User: The target is ribosomal RNA large subunit methyltransferase H from Candidatus Falkowbacteria.

Target sequence: MLDITLLIIGKVKEKYWQEALAEYSKRLSPYVRLRIKELAATPFSENNKIQSKELEAKRIVEYLESSSVKKNSAQVYLLAERGKMFNSPDFALWLEKTQPLVLVLGGTLGFSDELYRRYPQISLSPLTFPHELARVVVLEQIYRATTILNNKNYHY

Starting binder: DDVLIRVLVRMIDEVKREPNSRDARALAKLLREWAESLERETKDPKEKARARELIRILERIESQ

This is the structural model for those sequences.
């Protein structure tokens, strides 16, 4: 069974996220222990974007260095456009070998340079998503990975 | 009603806001693959037809 935490920066208020999370939680439950952790996004203006991004990064690091994450020896990755890109079969194999996983999904500000230096990155798309939509794409990609892994174990 | 069809419609609306960008075409390809999976998995003829309509829209965006 896969063990995956999605660390999400910024609360999604939209009803479609709640519905998608419920549906994928149902579909994933035989194969994945899925946890969602939401951290508040850091408010910003044009005059303080860099400072707000750095403050947001500090809160992210505080969570990732917490005893709850560290005692599980979880492997931490950022979801970022610059990260390693996978096709669906390669992502499924990587996911199976990269357990427990904490996958960090950034907010509107994106990630600070410090975060990019501290943690490896993956990409599930050749494009930059609006951050609200990236969450659903991640859920779909994890689900697709489980179907690939199950078909690999197909019985005759 | 298929929840995932409604989510897909919402995501296609985001693609349509900037349909000519390279990012929009790449997202449309990902969403089309998702819509094709949903079309294969659903047994309801109405939902299959709706998924096919979404596939056609996404193919159009991909070809721009």

Advisor: All structures and outcomes here are computer predictions, with nothing measured in a lab.

User: What does V3P/E14I do to the binder?

Advisor: It scores above the starting design and becomes the running best. In the binder's first helix, position 3 moves its packing from the target's E19 to E23. Position 14 gives up contact with target L133 and only grazes P130, while binder L27 picks up L133. Shedding a charge beside that nonpolar patch may help, but neither edit is tested alone.

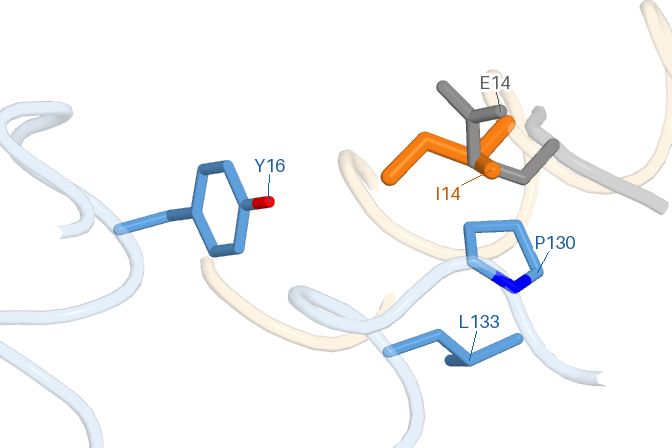
E14I beside target Y16, P130 and L133, with the old side chain gray, the new one orange and target residues blue. In every panel, a dashed line is a polar contact in that particular model; a bond that most other predictions lack is treated as absent in the text.

User: What about A26E/W34T, in the second helix?

Advisor: This candidate scores below the running best. Position 26 still rests on target L127. Binder W34 lies against the target's Y24, V136 and E140 and hydrogen-bonds to Y24, whereas the small threonine reaches only E140. Losing the broad ring is the likelier cost.

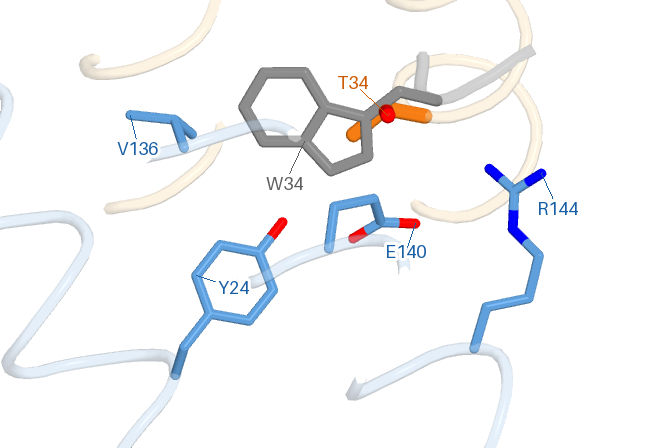
W34T with target Y24, V136, E140 and R144.

User: And R10P/K29R/T42S?

Advisor: It scores far below the running best, and the binder gets no reliable placement. Of the original residues, only R10 has a steady contact, with target Y16. Proline lacks the backbone hydrogen that helices use for bonding, so it may disturb this one, though that is an inference.

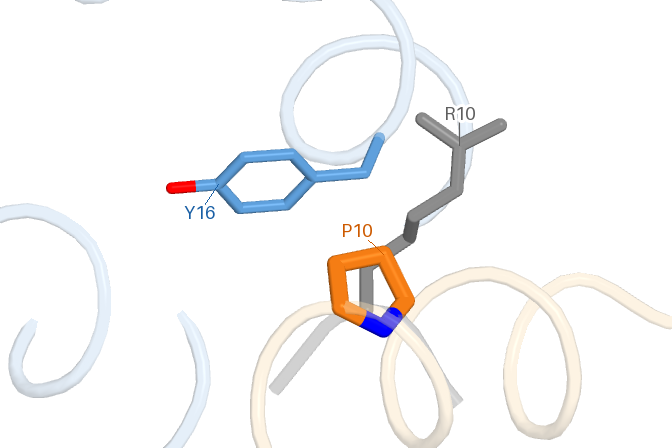
R10P near target Y16, overlaid on the earlier design's pose.

User: How does V7W/L30Y/E41W fare?

Advisor: Far below the running best, with no trustworthy pose. Binder V7 nestles among target Y16, E19, A20 and V136, L30 meets F129, and E41 forms a salt bridge with R27. Three large rings could crowd these sites, and tryptophan cannot keep the charge pair.

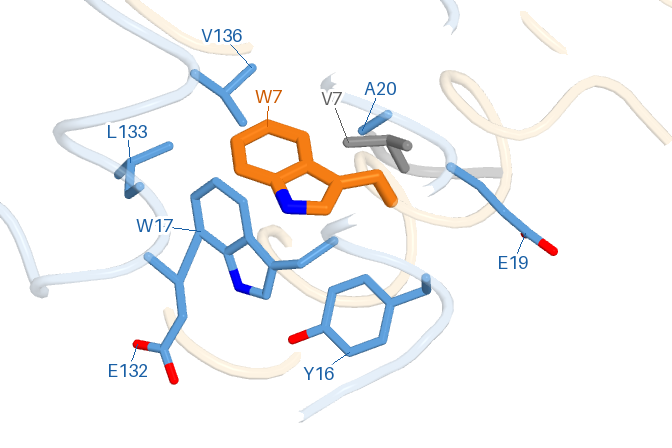
V7W among target Y16, W17, E19, A20, E132, L133 and V136.

User: What happens with V7A/R10P/S37F?

Advisor: The candidate scores below the running best. Alanine gives up most of valine's packing and just brushes target Y16, which P10 still contacts. Where S37 skimmed target E140, phenylalanine lies against Y143. The salt bridge to target R27 passes from binder E41 to D2. The new contacts apparently do not offset the losses.

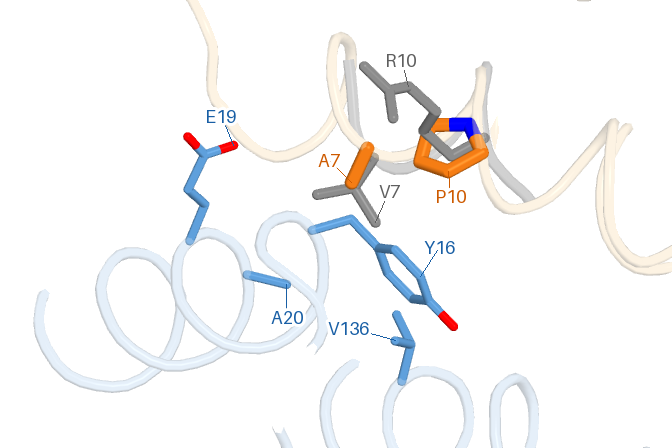
V7A/R10P with target Y16, E19, A20 and V136.

User: And A26F/E33Y/W34H?

Advisor: This one lands far below the running best, and its docking is uncertain. Binder A26 touches target L127 and E33 has no steady partner, so both edits add bulk where contact was limited. Histidine is smaller and more polar than W34 and may cover target Y24 and V136 poorly.

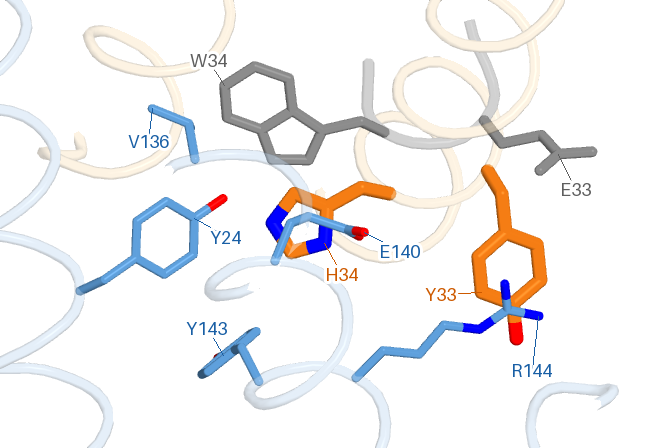
W34H/E33Y with target Y24, V136, E140, Y143 and R144.

User: What does R10P/S37F give?

Advisor: It scores far below the running best. The binder shifts, neither new residue keeps a steady contact, and E41 loses its salt bridge to target R27. The earlier candidate that also carried V7A falls less far, suggesting that proline at 10 is easier to accommodate with a small residue a helical turn away.

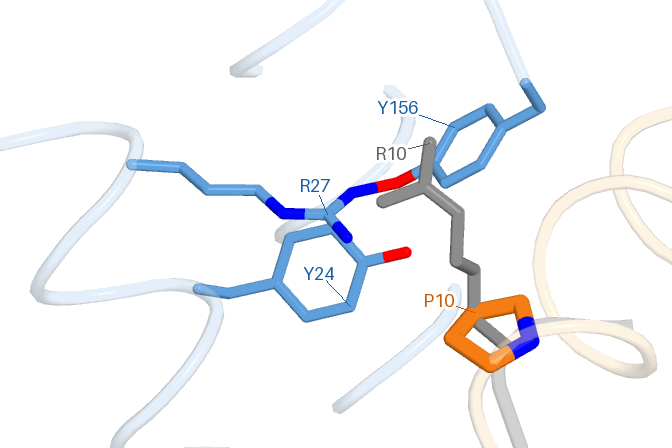
R10P with target Y24, R27 and Y156, the old binder overlaid on the new pose.

User: How about V7T/R10M/L30F?

Advisor: It falls far below the running best, with no dependable pose. Threonine puts a hydroxyl into valine's largely nonpolar site by target A20 and V136, methionine replaces the arginine against Y16, and phenylalanine adds bulk by F129. Their effects cannot be separated.

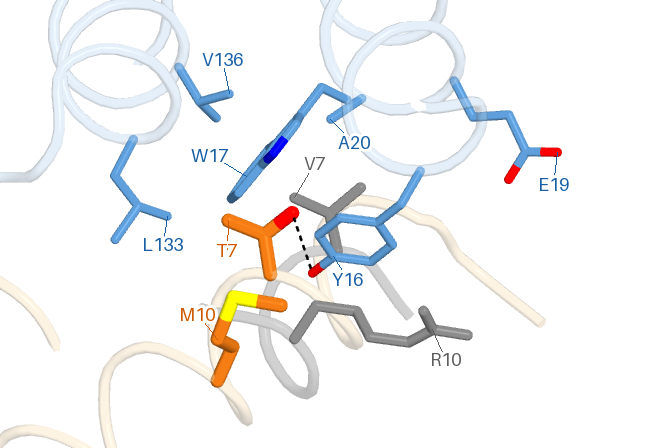
V7T/R10M with target Y16, W17, E19, A20, L133 and V136.

User: And L27Y/W34F/E41Q?

Advisor: It scores about level with the running best, which stays. Binder Y27 keeps leucine's contacts with target L127, F129 and L133, adds P130 and hydrogen-bonds to the T128 backbone. F34 loses target Y24 and V136 but touches V137 and E140. Q41 trades the salt bridge with target R27 for packing and a hydrogen bond at Y143. Gains and losses may cancel.

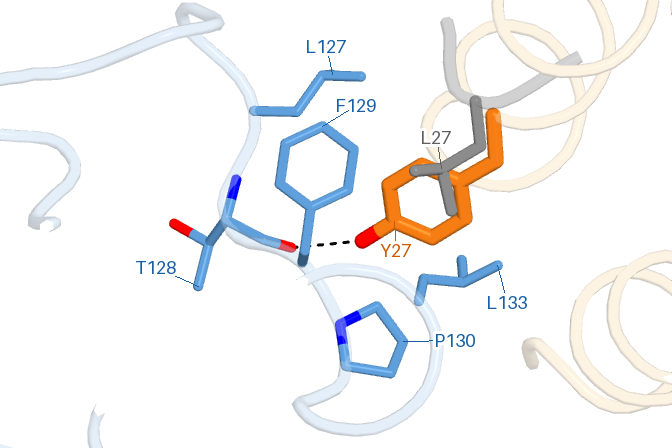
L27Y with target L127, T128, F129, P130 and L133.

User: What comes of R10A/L31M/E41S?

Advisor: The candidate scores far below the running best and cannot be placed reliably. Shortening binder R10 and E41 probably sacrifices packing on target Y16 and the salt bridge to R27. Binder L31 only grazes target L133, so the contacts say little about the methionine.

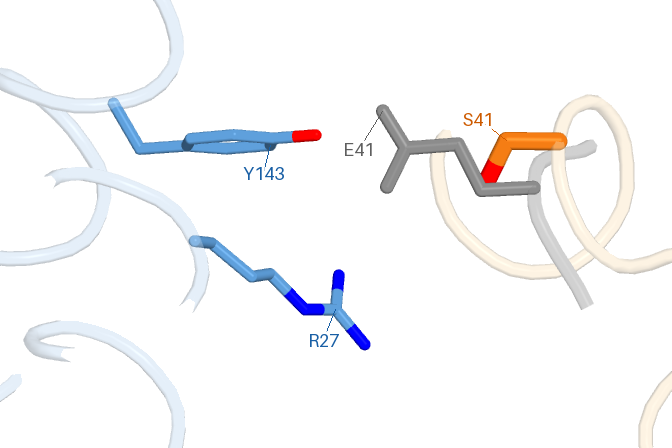
E41S near target R27 and Y143, overlaid on the earlier design's pose.

User: And D2N/R6Y?

Advisor: Far below the running best, without a settled pose. Binder R6 forms a salt bridge with target E19, and D2 sits at the edge of R27. Both edits remove a charge opposite to its neighbor's, which could explain the drop.

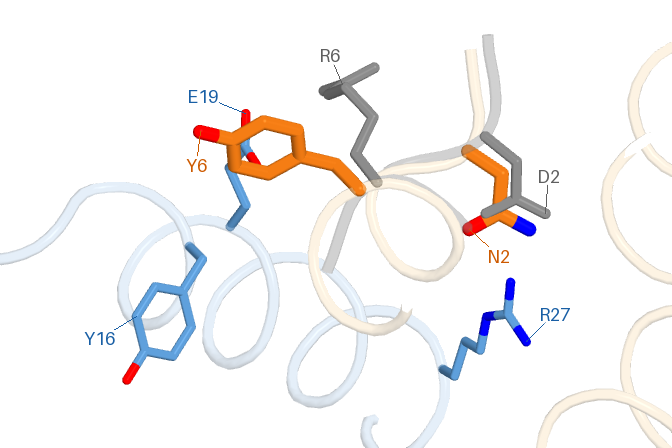
R6Y/D2N near target Y16, E19 and R27, overlaid on the earlier design's pose.

User: What does M11A/A26E/S37F do?

Advisor: It scores above the running best and takes its place. Binder F37 packs against target Y143 and R144, which offer a ring more surface than serine could use. A11 keeps target L133 but releases V136, and E26 stays on L127. Binder D2 also gains a salt bridge to target R27. F37 looks useful, but it appears in lower-scoring candidates too, so the gain belongs to the set.

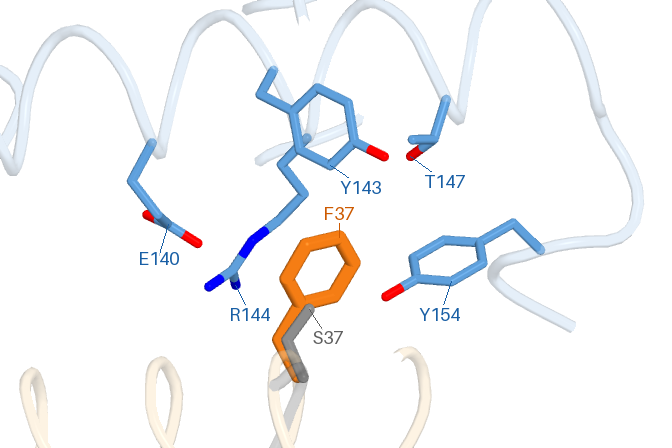
S37F with target E140, Y143, R144, T147 and Y154.

User: How does R10L/E26F/E41V compare?

Advisor: It scores far below the new running best. L10 still meets target Y16, but F26 leaves L127 for M85, S125 and P126. Binder E41 now has both a salt bridge to target R27 and a hydrogen bond to Y143, and valine can make neither. Binder I14 also loses its contact with target W17.

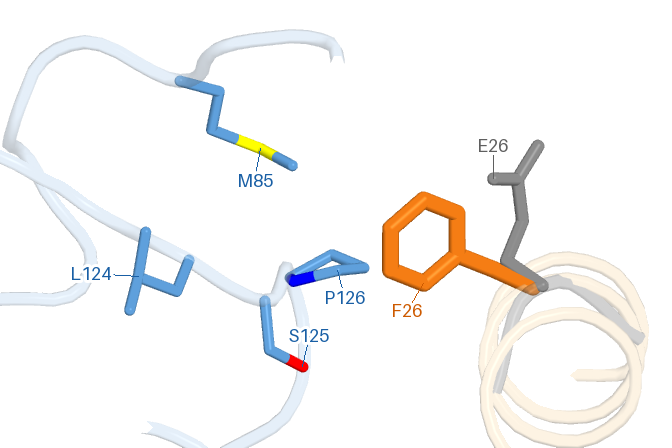
E26F with target M85, L124, S125 and P126, the old binder overlaid on the new pose.

User: And D2E/L4F?

Advisor: This candidate ends up far below the running best, with its position unresolved. Binder L4 fits among target A20, E23, Y24 and R27, where a rigid ring may be too large. Glutamate keeps D2's charge, though its extra length could alter the salt bridge to target R27.

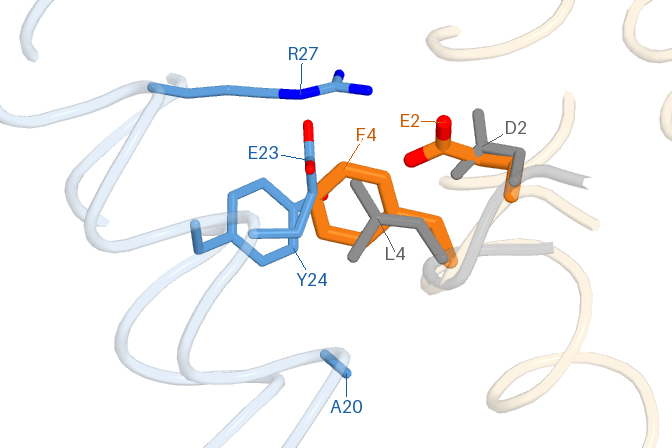
L4F/D2E near target A20, E23, Y24 and R27, overlaid on the earlier design's pose.

User: What about L4F/I14W/L38G?

Advisor: It also scores far below the running best and has no credible pose. L4F recurs, adding to the suspicion of crowding. However, tryptophan also enlarges binder I14 beside target W17 and P130, and glycine may loosen the second helix where L38 skims Y24 and R27.

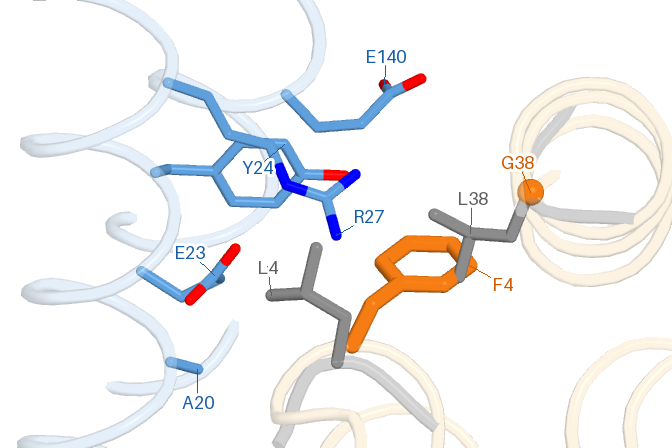
L4F/L38G near target A20, E23, Y24, R27 and E140, overlaid on the earlier design's pose.

User: And R10L/L27F?

Advisor: It scores below the running best. L10 keeps target Y16, and F27 adds L133 to leucine's contacts with L127 and F129. Binder I14 loses target W17, as in the other R10L candidate, but the contacts do not clearly explain the decline.

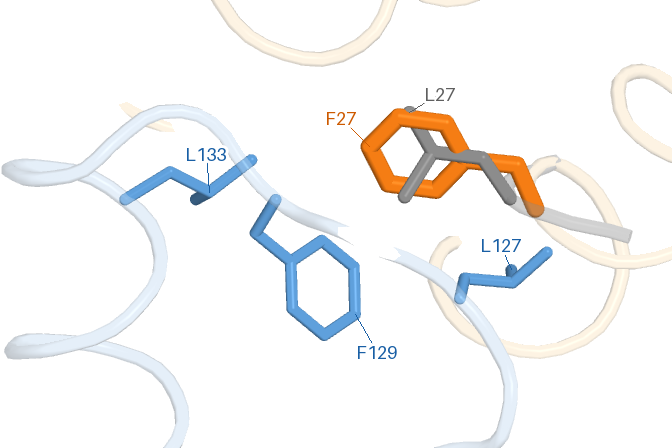
L27F with target L127, F129 and L133.

User: What happens with L4I/L30F/E33Q?

Advisor: The score is about even with the running best, which is kept. I4 holds target E23, Y24 and R27 but loses A20. F30 adds target L127 to F129 and V137, so a ring can fit here, and position 33 still only brushes R144. Elsewhere, binder I14 and E26 lose their packing, perhaps offsetting the gain.

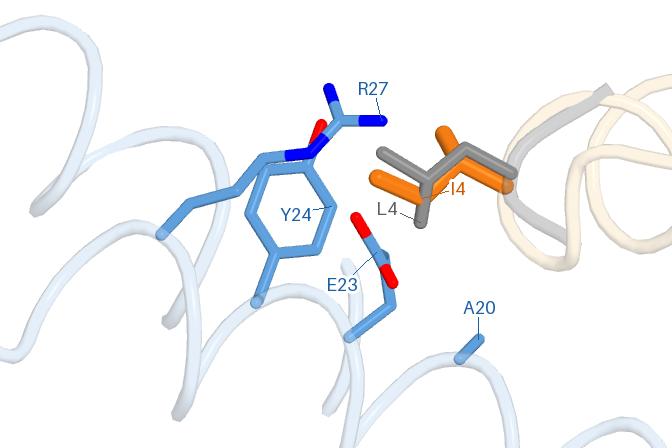
L4I with target A20, E23, Y24 and R27.

User: And V7A/R10P/L30I?

Advisor: It scores above the running best and replaces it. A7 keeps target W17 while giving up Y16 and A20, and P10 lies against both Y16 and W17. I30 keeps target F129 but drops V137, and binder I14 exchanges W17 for L133. V7A/R10P was part of a lower-scoring candidate earlier, so its value seems to depend on its surroundings, perhaps A11 or I30.

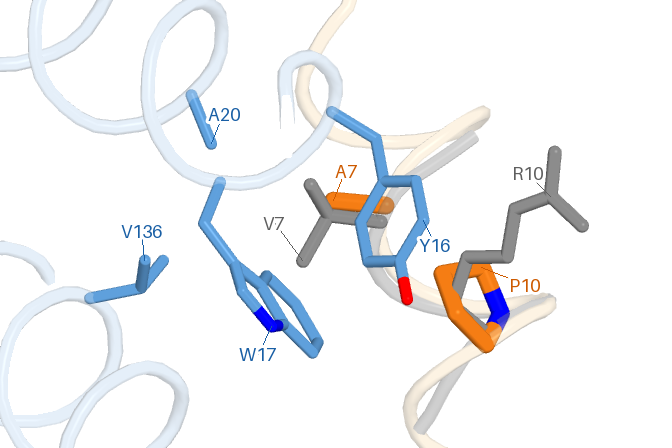
V7A/R10P with target Y16, W17, A20 and V136.

User: Which design is best overall?

Advisor: That last candidate, which scores far above the start and has a confidently predicted interface. It carries V3P/V7A/R10P/M11A/E14I/A26E/L30I/S37F.

Final binder: DDPLIRALVPAIDIVKREPNSRDARELAKILREWAEFLERETKDPKEKARARELIRILERIESQ

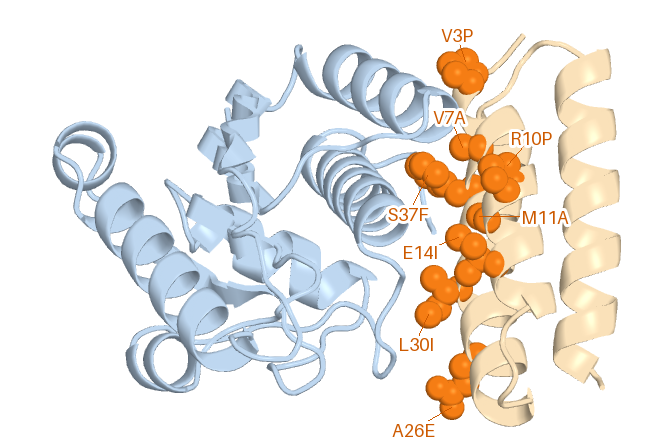
The final complex, with the target pale blue, the binder pale orange and side chains that differ from the start as orange spheres.

User: So what does this target want from a binder?

Advisor: The predictions favor compact nonpolar side chains along the first helix: leucine or isoleucine at 4 against target Y24 and its neighbors, A7 and P10 together against Y16 and W17, and A11 and I14 by L133. On the second helix, they favor hydrophobic residues at 27 and 30 by target F129, a large aromatic at 34 over Y24, V136 and E140, and phenylalanine at 37 against Y143 and R144. Complementary charges frame this packing, with binder R6 facing target E19, and D2 and E41 facing R27.

They disfavor candidates with rings at 4, 7 or 26, a small polar residue at 34, no charge at 2 and 6, or a short side chain at 41. Proline at 10 fares poorly while V7 remains. Since edits always come in groups, these preferences are inferred from combinations.